Q: What is the target, and where does the binder sit?

A: It is a bacterial protein annotated as containing a methylated-DNA-[protein]-cysteine S-methyltransferase DNA-binding domain. The site spans helices and loops rich in lysine and arginine, with nonpolar patches between them. All structures and outcomes here are computed predictions, not laboratory measurements.

Q: The target sequence is MSNISFLEKLQTAPQATFHKLDVVKSKRMAGAQTLYIPSVSDVAETIRKIPKGETKTIEQLRDDLAKIGKADTACPAKTIKYWKWMASLNESPVKYPEYDIPWWRVLKSGKPSRHMPGGIENQLKILKAEGVDIKL

The starting binder, 93 residues long, is QSRKEIVEEFLYDLIEDMDDIFDEVEEEYRKTKKLKKPLRKFRKEARKLVRKAFNKNEDKLSSDVLSEIIYKAYEYVLDYVYDFIEEYVFREN

Backbone model:
């Protein structure tokens, strides 16, 4: 497991980028012609806007990120990576308020992720306390 | 559950696992500033993840769905490597 601090990850994280997709990548992306690769801040803002008692899927976050980047679609890998980075701050002794977002309100295909702090049970517990009951 | 949903669920799980492996590549790069060996390690480990996922689901899914999942998973592994190289090249140059 990585021992690199969140600050080091943030300092080396690339800025958001916009790409025109070639024919091969476009076909893989369901016909999308443009791709937004979000920044950490983009993903943080998108998750921060999810109200208590609501959730969004990774696909819904990607739709929001695509709109921010004025692209047809958004990168799934960076969306998931930055979600996981910010979720891991839950276990950090150092606090980063700008990145302290409601990571538990994000669902992978409607389900919790085993990669979240405390695993599936913890994410379900937090959501239930907010009035969201996810059945597995 | 639609075929599209099954494929997406599988791919998102795979991406989450590959991301863990890729964190190790990034850490190695930060320590050594070398890219070639870490990316080779990633490619090898990512292929193991795809094979493991295939073996786990071989008897549970139709041949058509399995073929699509493996094809897309392999393409994701290649794109992950290419995108990382391009990102580092552009950022370094």

How do they meet?

A: Through the binder's first and third helices. Each step mutates the baseline, the best binder so far.

Q: In the first helix, binder Tyr12 packs against target Ile58, Ile80 and Lys108 and hydrogen-bonds to Glu59 and Arg62. Binder Arg30 grazes the target's N-terminal region. Would Y12F/R30Y strengthen binding?

A: No, predicted binding weakens greatly, and no reliable pose emerges. Phenylalanine lacks tyrosine's hydrogen-bonding hydroxyl, a plausible cause, though the mutations come together.

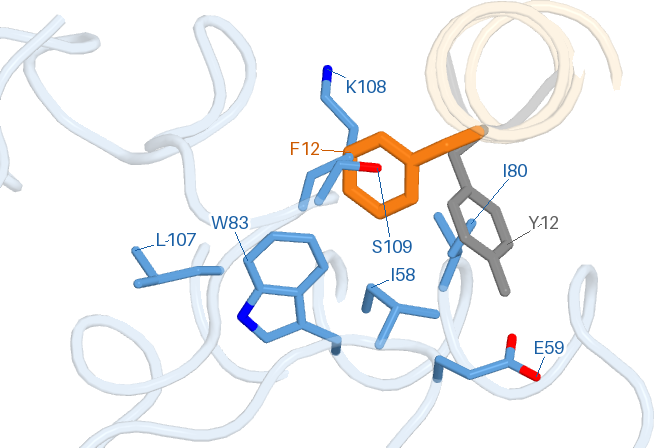
Y12F overlaid on the baseline pose near target Ile58, Glu59 and Ile80, with the old side chain gray, the new orange and target residues blue. These views use one predicted model apiece and draw its polar contacts as dashes; some don't hold up in repeat predictions, and the text doesn't count them.

Q: Binder Asp19 forms salt bridges with target Lys81 and Lys84, while third-helix Glu87 pairs with target Lys78 and touches Pro14. Is binding worse or better with D19P/E87D?

A: Much worse, the prediction says. The pose shifts, Pro19 makes no lasting contact, and Asp87 only brushes target His19. Proline probably disrupts the helix, and aspartate's shorter reach may contribute.

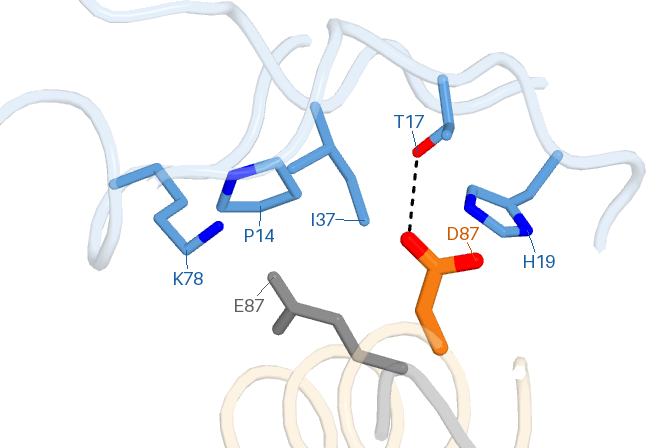
E87D near target Pro14, His19 and Lys78.

Q: Does D19R/E24K, replacing that lysine-paired Asp19 and the noncontacting Glu24, make the association less stable?

A: Yes, far less stable in the model. Arg19 rests against target Lys81, but the pose moves and binder Asp20 and Asp23 lose salt bridges. Added positive charge likely clashes with the target's lysines.

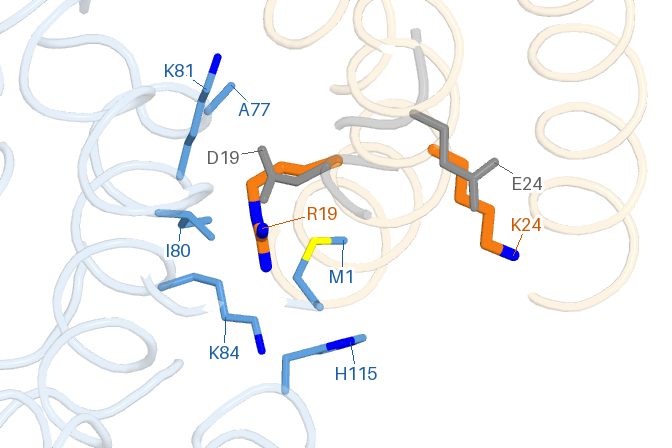
D19R/E24K with target Lys81 and Lys84.

Q: Binder Glu8 sits near the like-charged target Glu59, and Asp19 still pairs with the lysines. Is the E8N/D19L variant worse at binding than the baseline?

A: No, it is predicted to be better and becomes the baseline. Asn8 packs against target Glu59, and Leu19 against Ala77 and Lys81. Relieved repulsion and added nonpolar packing could each help; neither is isolated.

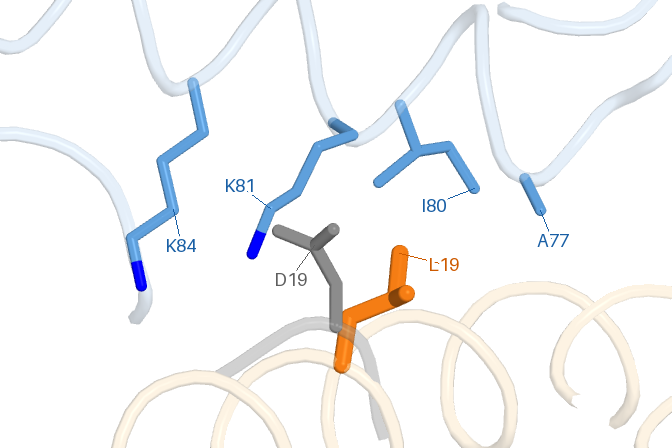
D19L beside target Ala77, Ile80 and Lys81.

Q: Binder Tyr12 keeps its hydrogen bonds and packing, which now includes target Pro76. Would Y12D tighten binding?

A: No, it is expected to weaken sharply. Asp12 touches only target Ile58 and Lys108, without the hydrogen bonds. It seems too short to fill the space, and brings negative charge near target Glu59.

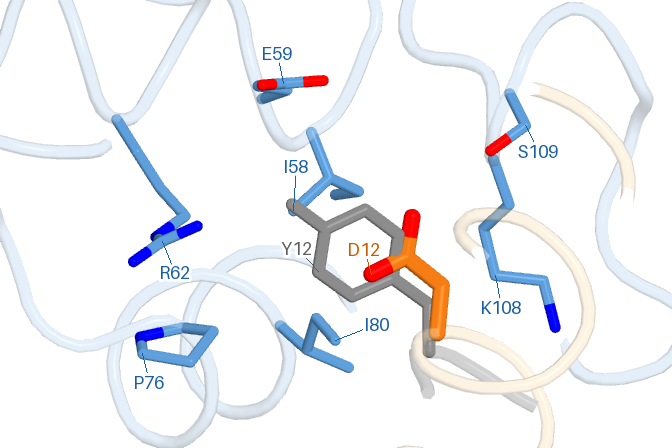
Y12D among target Ile58, Glu59, Arg62 and Lys108.

Q: Third-helix Glu75 touches target Lys25 and pairs with Arg28. With that and the well-packed Tyr12 both changed, is Y12D/E75D worse or better?

A: Worse, as modelled. Asp75 keeps the salt bridge, but Asp12 reaches only target Ile58, so the missing tyrosine is the likely cause. The contacts don't explain why the drop is smaller than with Y12D alone.

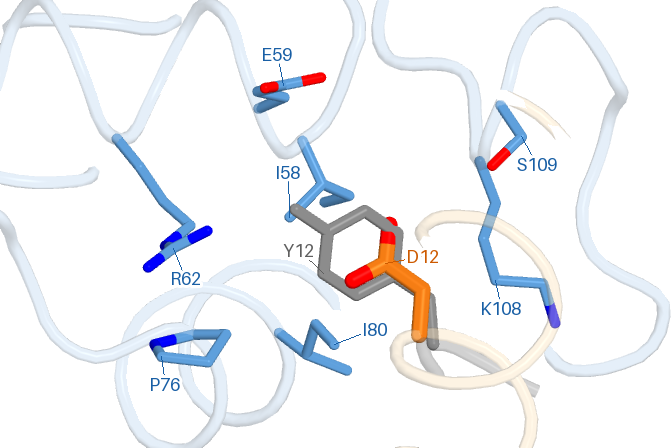
Y12D near target Ile58, Glu59 and Arg62.

Q: Binder Asp17 pairs with Arg114 and hydrogen-bonds to His115 in a target loop. Does Y12W/D17Q, which also replaces the tyrosine beside target Ile58, destabilize the complex?

A: Yes, severely in the prediction, with no dependable pose. Tryptophan may not fit, and glutamine cannot form a salt bridge; either could be responsible.

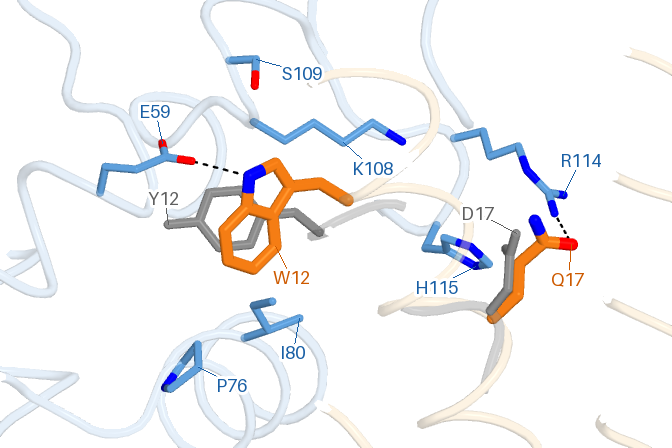
Y12W/D17Q with target Glu59, Ile80, Arg114 and His115.

Q: Third-helix Tyr76 lies against target Met29, Cys75 and Pro76. Does Y76I bind worse than the baseline?

A: No, the prediction is equivalent, so Tyr76 stays. Ile76 packs against target Pro76 and Ala77, while binder Ile15 loses those contacts. Packing appears to be redistributed without gain.

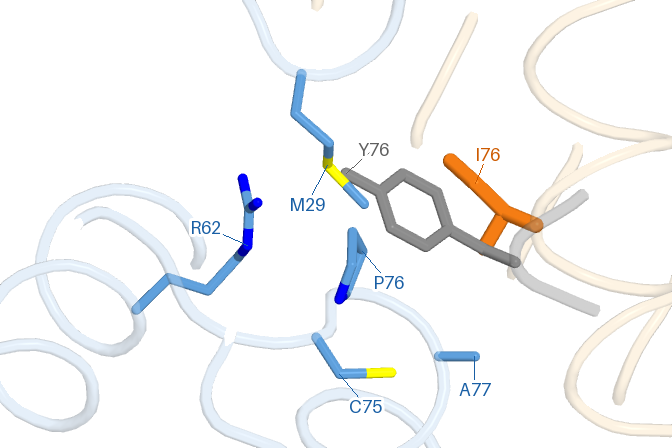
Y76I near target Met29, Pro76 and Ala77.

Q: In this baseline, binder Glu87 just rests against target Pro14. If the binder carried E87W, would binding get stronger?

A: Yes, it is predicted to, and E87W joins the baseline. Trp87 packs against target Ala13 and Pro14 and hydrogen-bonds to the Thr12 backbone. Its broad ring and NH donor probably suit this small nonpolar patch.

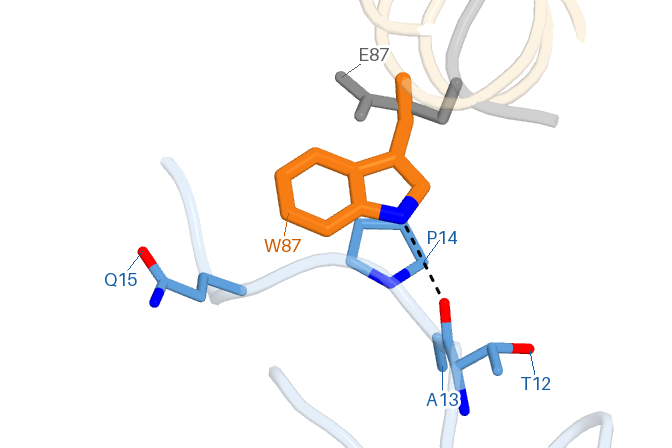
E87W beside target Thr12, Ala13 and Pro14.

Q: Binder Arg30 touches target Ile4, and Trp87 covers that patch. Is binding worse or better with R30Q/W87M?

A: It is computed to be worse. Gln30 still touches target Ile4, but Met87 keeps only Pro14, pointing to the lost tryptophan.

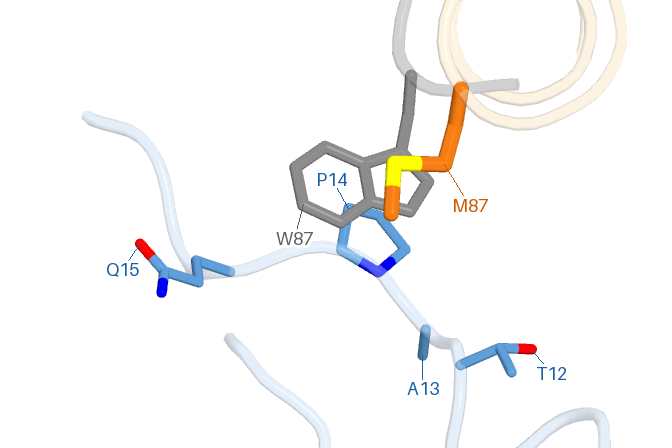
W87M near target Thr12, Ala13 and Pro14.

Q: Does W87M alone, replacing the ring on target Ala13 and Pro14, lower the complex's stability?

A: Yes, predicted stability falls. Met87 again touches only target Pro14, and the Thr12 hydrogen bond is gone. A flexible nonpolar chain apparently cannot do the ring's job.

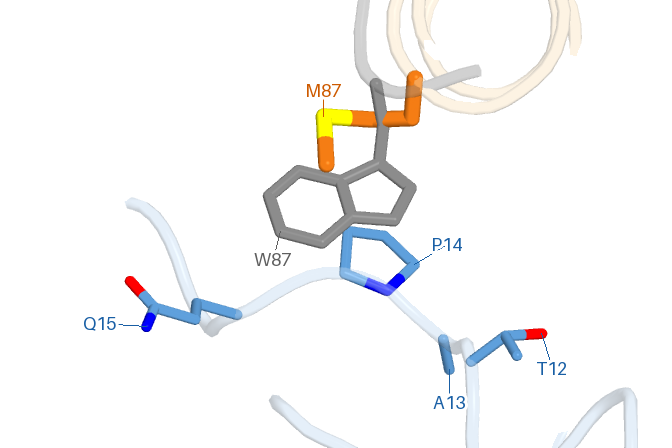
W87M by itself, with target Thr12, Ala13 and Pro14.

Q: Binder Glu26 forms a salt bridge with target Lys81, and Glu75 with Arg28. Is E26K/E75Q a poorer binder than the baseline?

A: Yes, far poorer by prediction. Lys26 merely skims target Trp85, and Gln75 skims Lys25 and Arg28. Reversing one negative charge and removing another probably suits this positive surface badly.

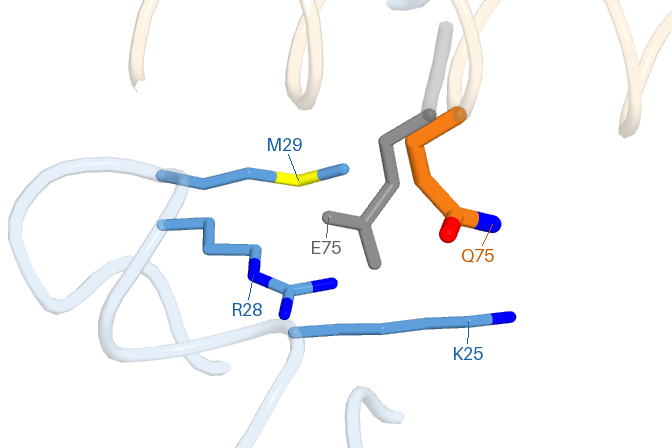
E75Q near target Lys25 and Arg28.

Q: In the third helix, Glu68 has no persistent target contact, while Tyr80 packs against target Lys78 and Lys81. Would E68L/Y80F strengthen binding?

A: No, modelled binding weakens greatly. Leu68 remains out of contact and Phe80 keeps both lysines. The lost charge or hydroxyl may matter, but these contacts don't explain the drop.

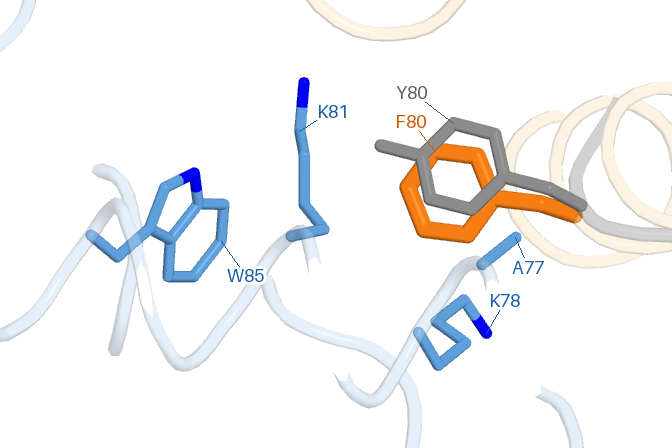
Y80F beside target Lys78 and Lys81.

Q: Is binding worse or better with only E68L, at that noncontacting position?

A: Worse in the prediction, though less so than the pair, suggesting Y80F adds a cost. Leu68 touches no target residue, yet binder Asn8 and Tyr12 lose packing against target Glu59. Weaker long-range attraction is one possible cause.

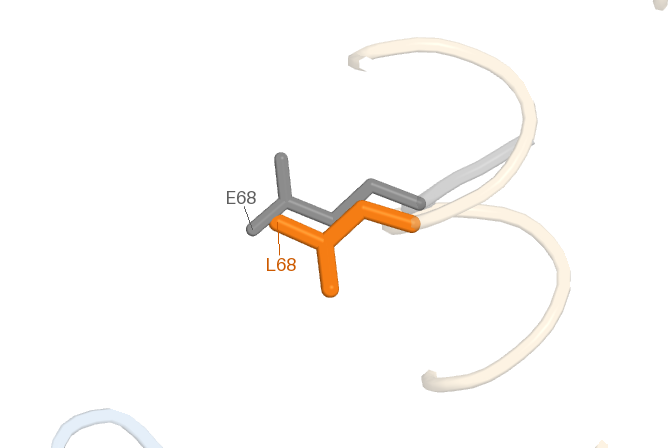
E68L, with no target residue close enough to draw.

Q: Binder Lys31 grazes target Asn3, and Tyr80 leans on target Lys78 and Lys81. Does K31G/Y80L make the association less stable?

A: Yes, it is expected to. Neither new residue holds a contact. Leucine may lack the ring's reach, and glycine may loosen the first helix.

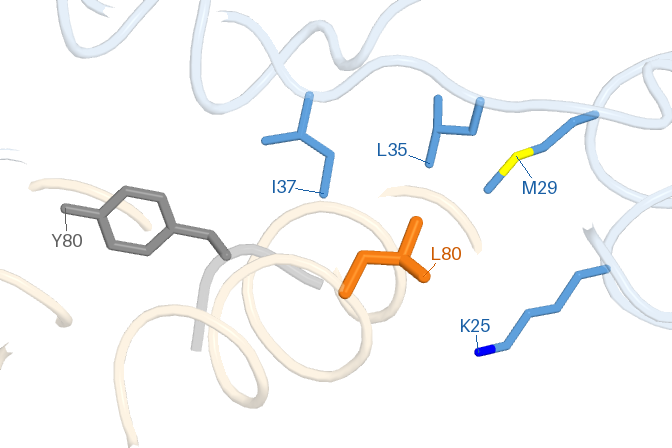
Y80L near target Lys25, Met29 and Leu35, with the old binder overlaid on the new pose.

Q: Third-helix Lys72 only brushes target Arg28. Is the K72W variant worse than the baseline?

A: Yes, it is predicted to bind worse. Trp72 packs against target Arg28 and hydrogen-bonds to its backbone, but binder Glu75 loses its salt bridge there. The ring seems to displace a more useful interaction.

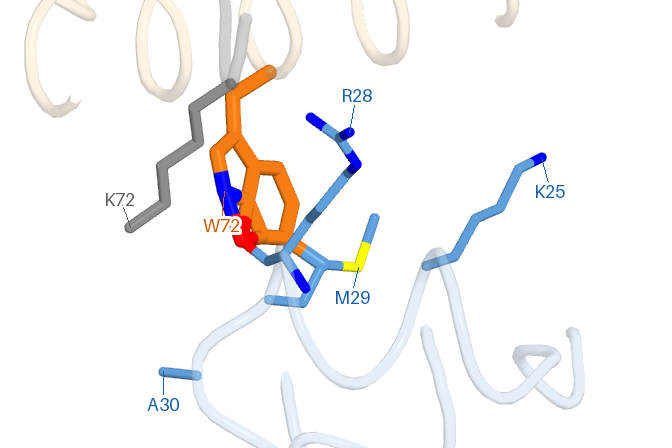
K72W near target Lys25, Arg28 and Met29.

Q: Binder Asp20 pairs with target Lys84 and hydrogen-bonds to His115, and Trp87 sits on target Ala13 and Pro14. Would D20E/W87M make binding stronger?

A: No, predicted binding stays about the same, and the baseline stands. Glu20 keeps the salt bridge and packs against target His115, while Met87 only grazes Thr12. Since W87M alone is unfavorable, D20E may compensate, though the contacts don't show how.

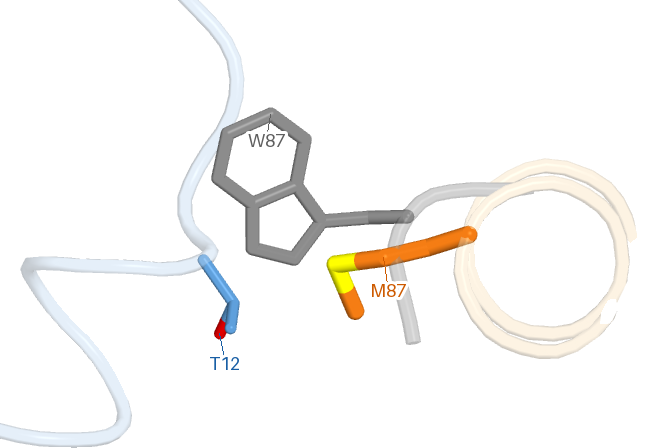
W87M near target Thr12, with the old binder overlaid on the new pose.

Q: Binder Leu19 packs against target Ala77 and Lys81, and Tyr80 against Lys78 and Lys81. Is L19R/Y80D worse or better?

A: Far worse, as computed. Asp80 forms salt bridges with both lysines, but Arg19 puts positive charge beside target Lys81 and loses Ala77. That repulsion would fit the earlier D19R/E24K result, though losing the Tyr80 ring may also count.

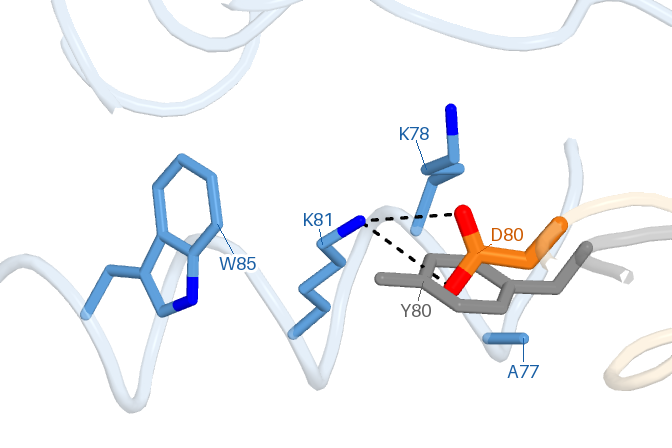
Y80D beside target Lys78 and Lys81.

Q: Binder Asp20 engages target Lys84 and His115, and Arg30 touches target Ile4. Does D20E/R30Y destabilize the association?

A: No, predicted stability is about the same, so neither mutation is kept. Glu20 retains its salt bridge, and Tyr30 just brushes target Lys9. Tolerance of Tyr30 here hints that Y12F drove the loss in the first step, although the baselines differ.

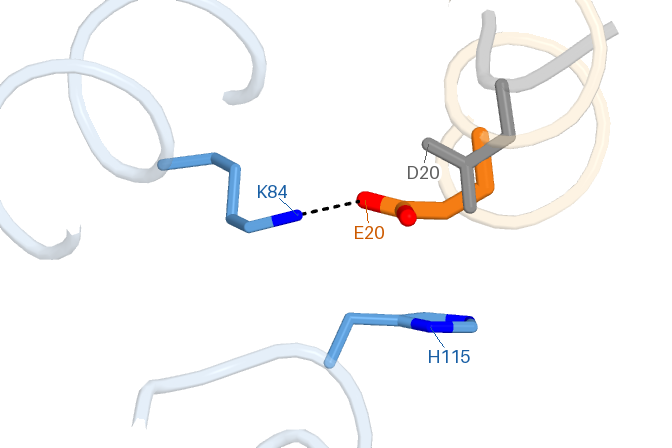
D20E with target Lys84 and His115.

Q: Which design comes out best overall?

A: The one carrying E8N/D19L/E87W, predicted to bind far better than the start, with a confidently modelled interface. Its sequence is QSRKEIVNEFLYDLIEDMLDIFDEVEEEYRKTKKLKKPLRKFRKEARKLVRKAFNKNEDKLSSDVLSEIIYKAYEYVLDYVYDFIEWYVFREN

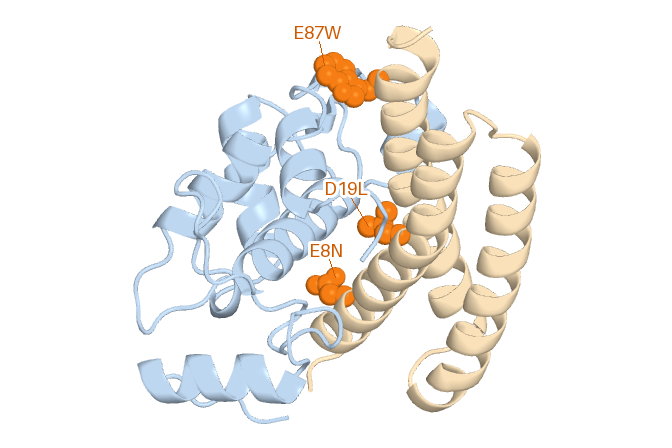
The final complex, with the target pale blue, the binder pale orange and the changed side chains as orange spheres.

Q: What does this target want from a binder?

A: The predictions favor tyrosine at binder position 12, packed against target Ile58, Pro76 and Ile80 and hydrogen-bonded to Glu59 and Arg62. They favor tryptophan at 87, over target Ala13 and Pro14, and, as a pair, neutral Asn8 and nonpolar Leu19. Tyr80 appears worth keeping, whereas position 76 accepts isoleucine.

Around these, acidic binder residues at 9, 13, 16, 17, 20, 23, 26, 75, 79 and 83 meet the target's lysines and arginines, with either acid apparently serving at 20.

The predictions disfavor replacing Tyr12, tryptophan at 72 and leucine at 68, despite its distance from the target. Variants with proline or arginine at 19, or lysine at 26, also fare badly, though each carries a second mutation.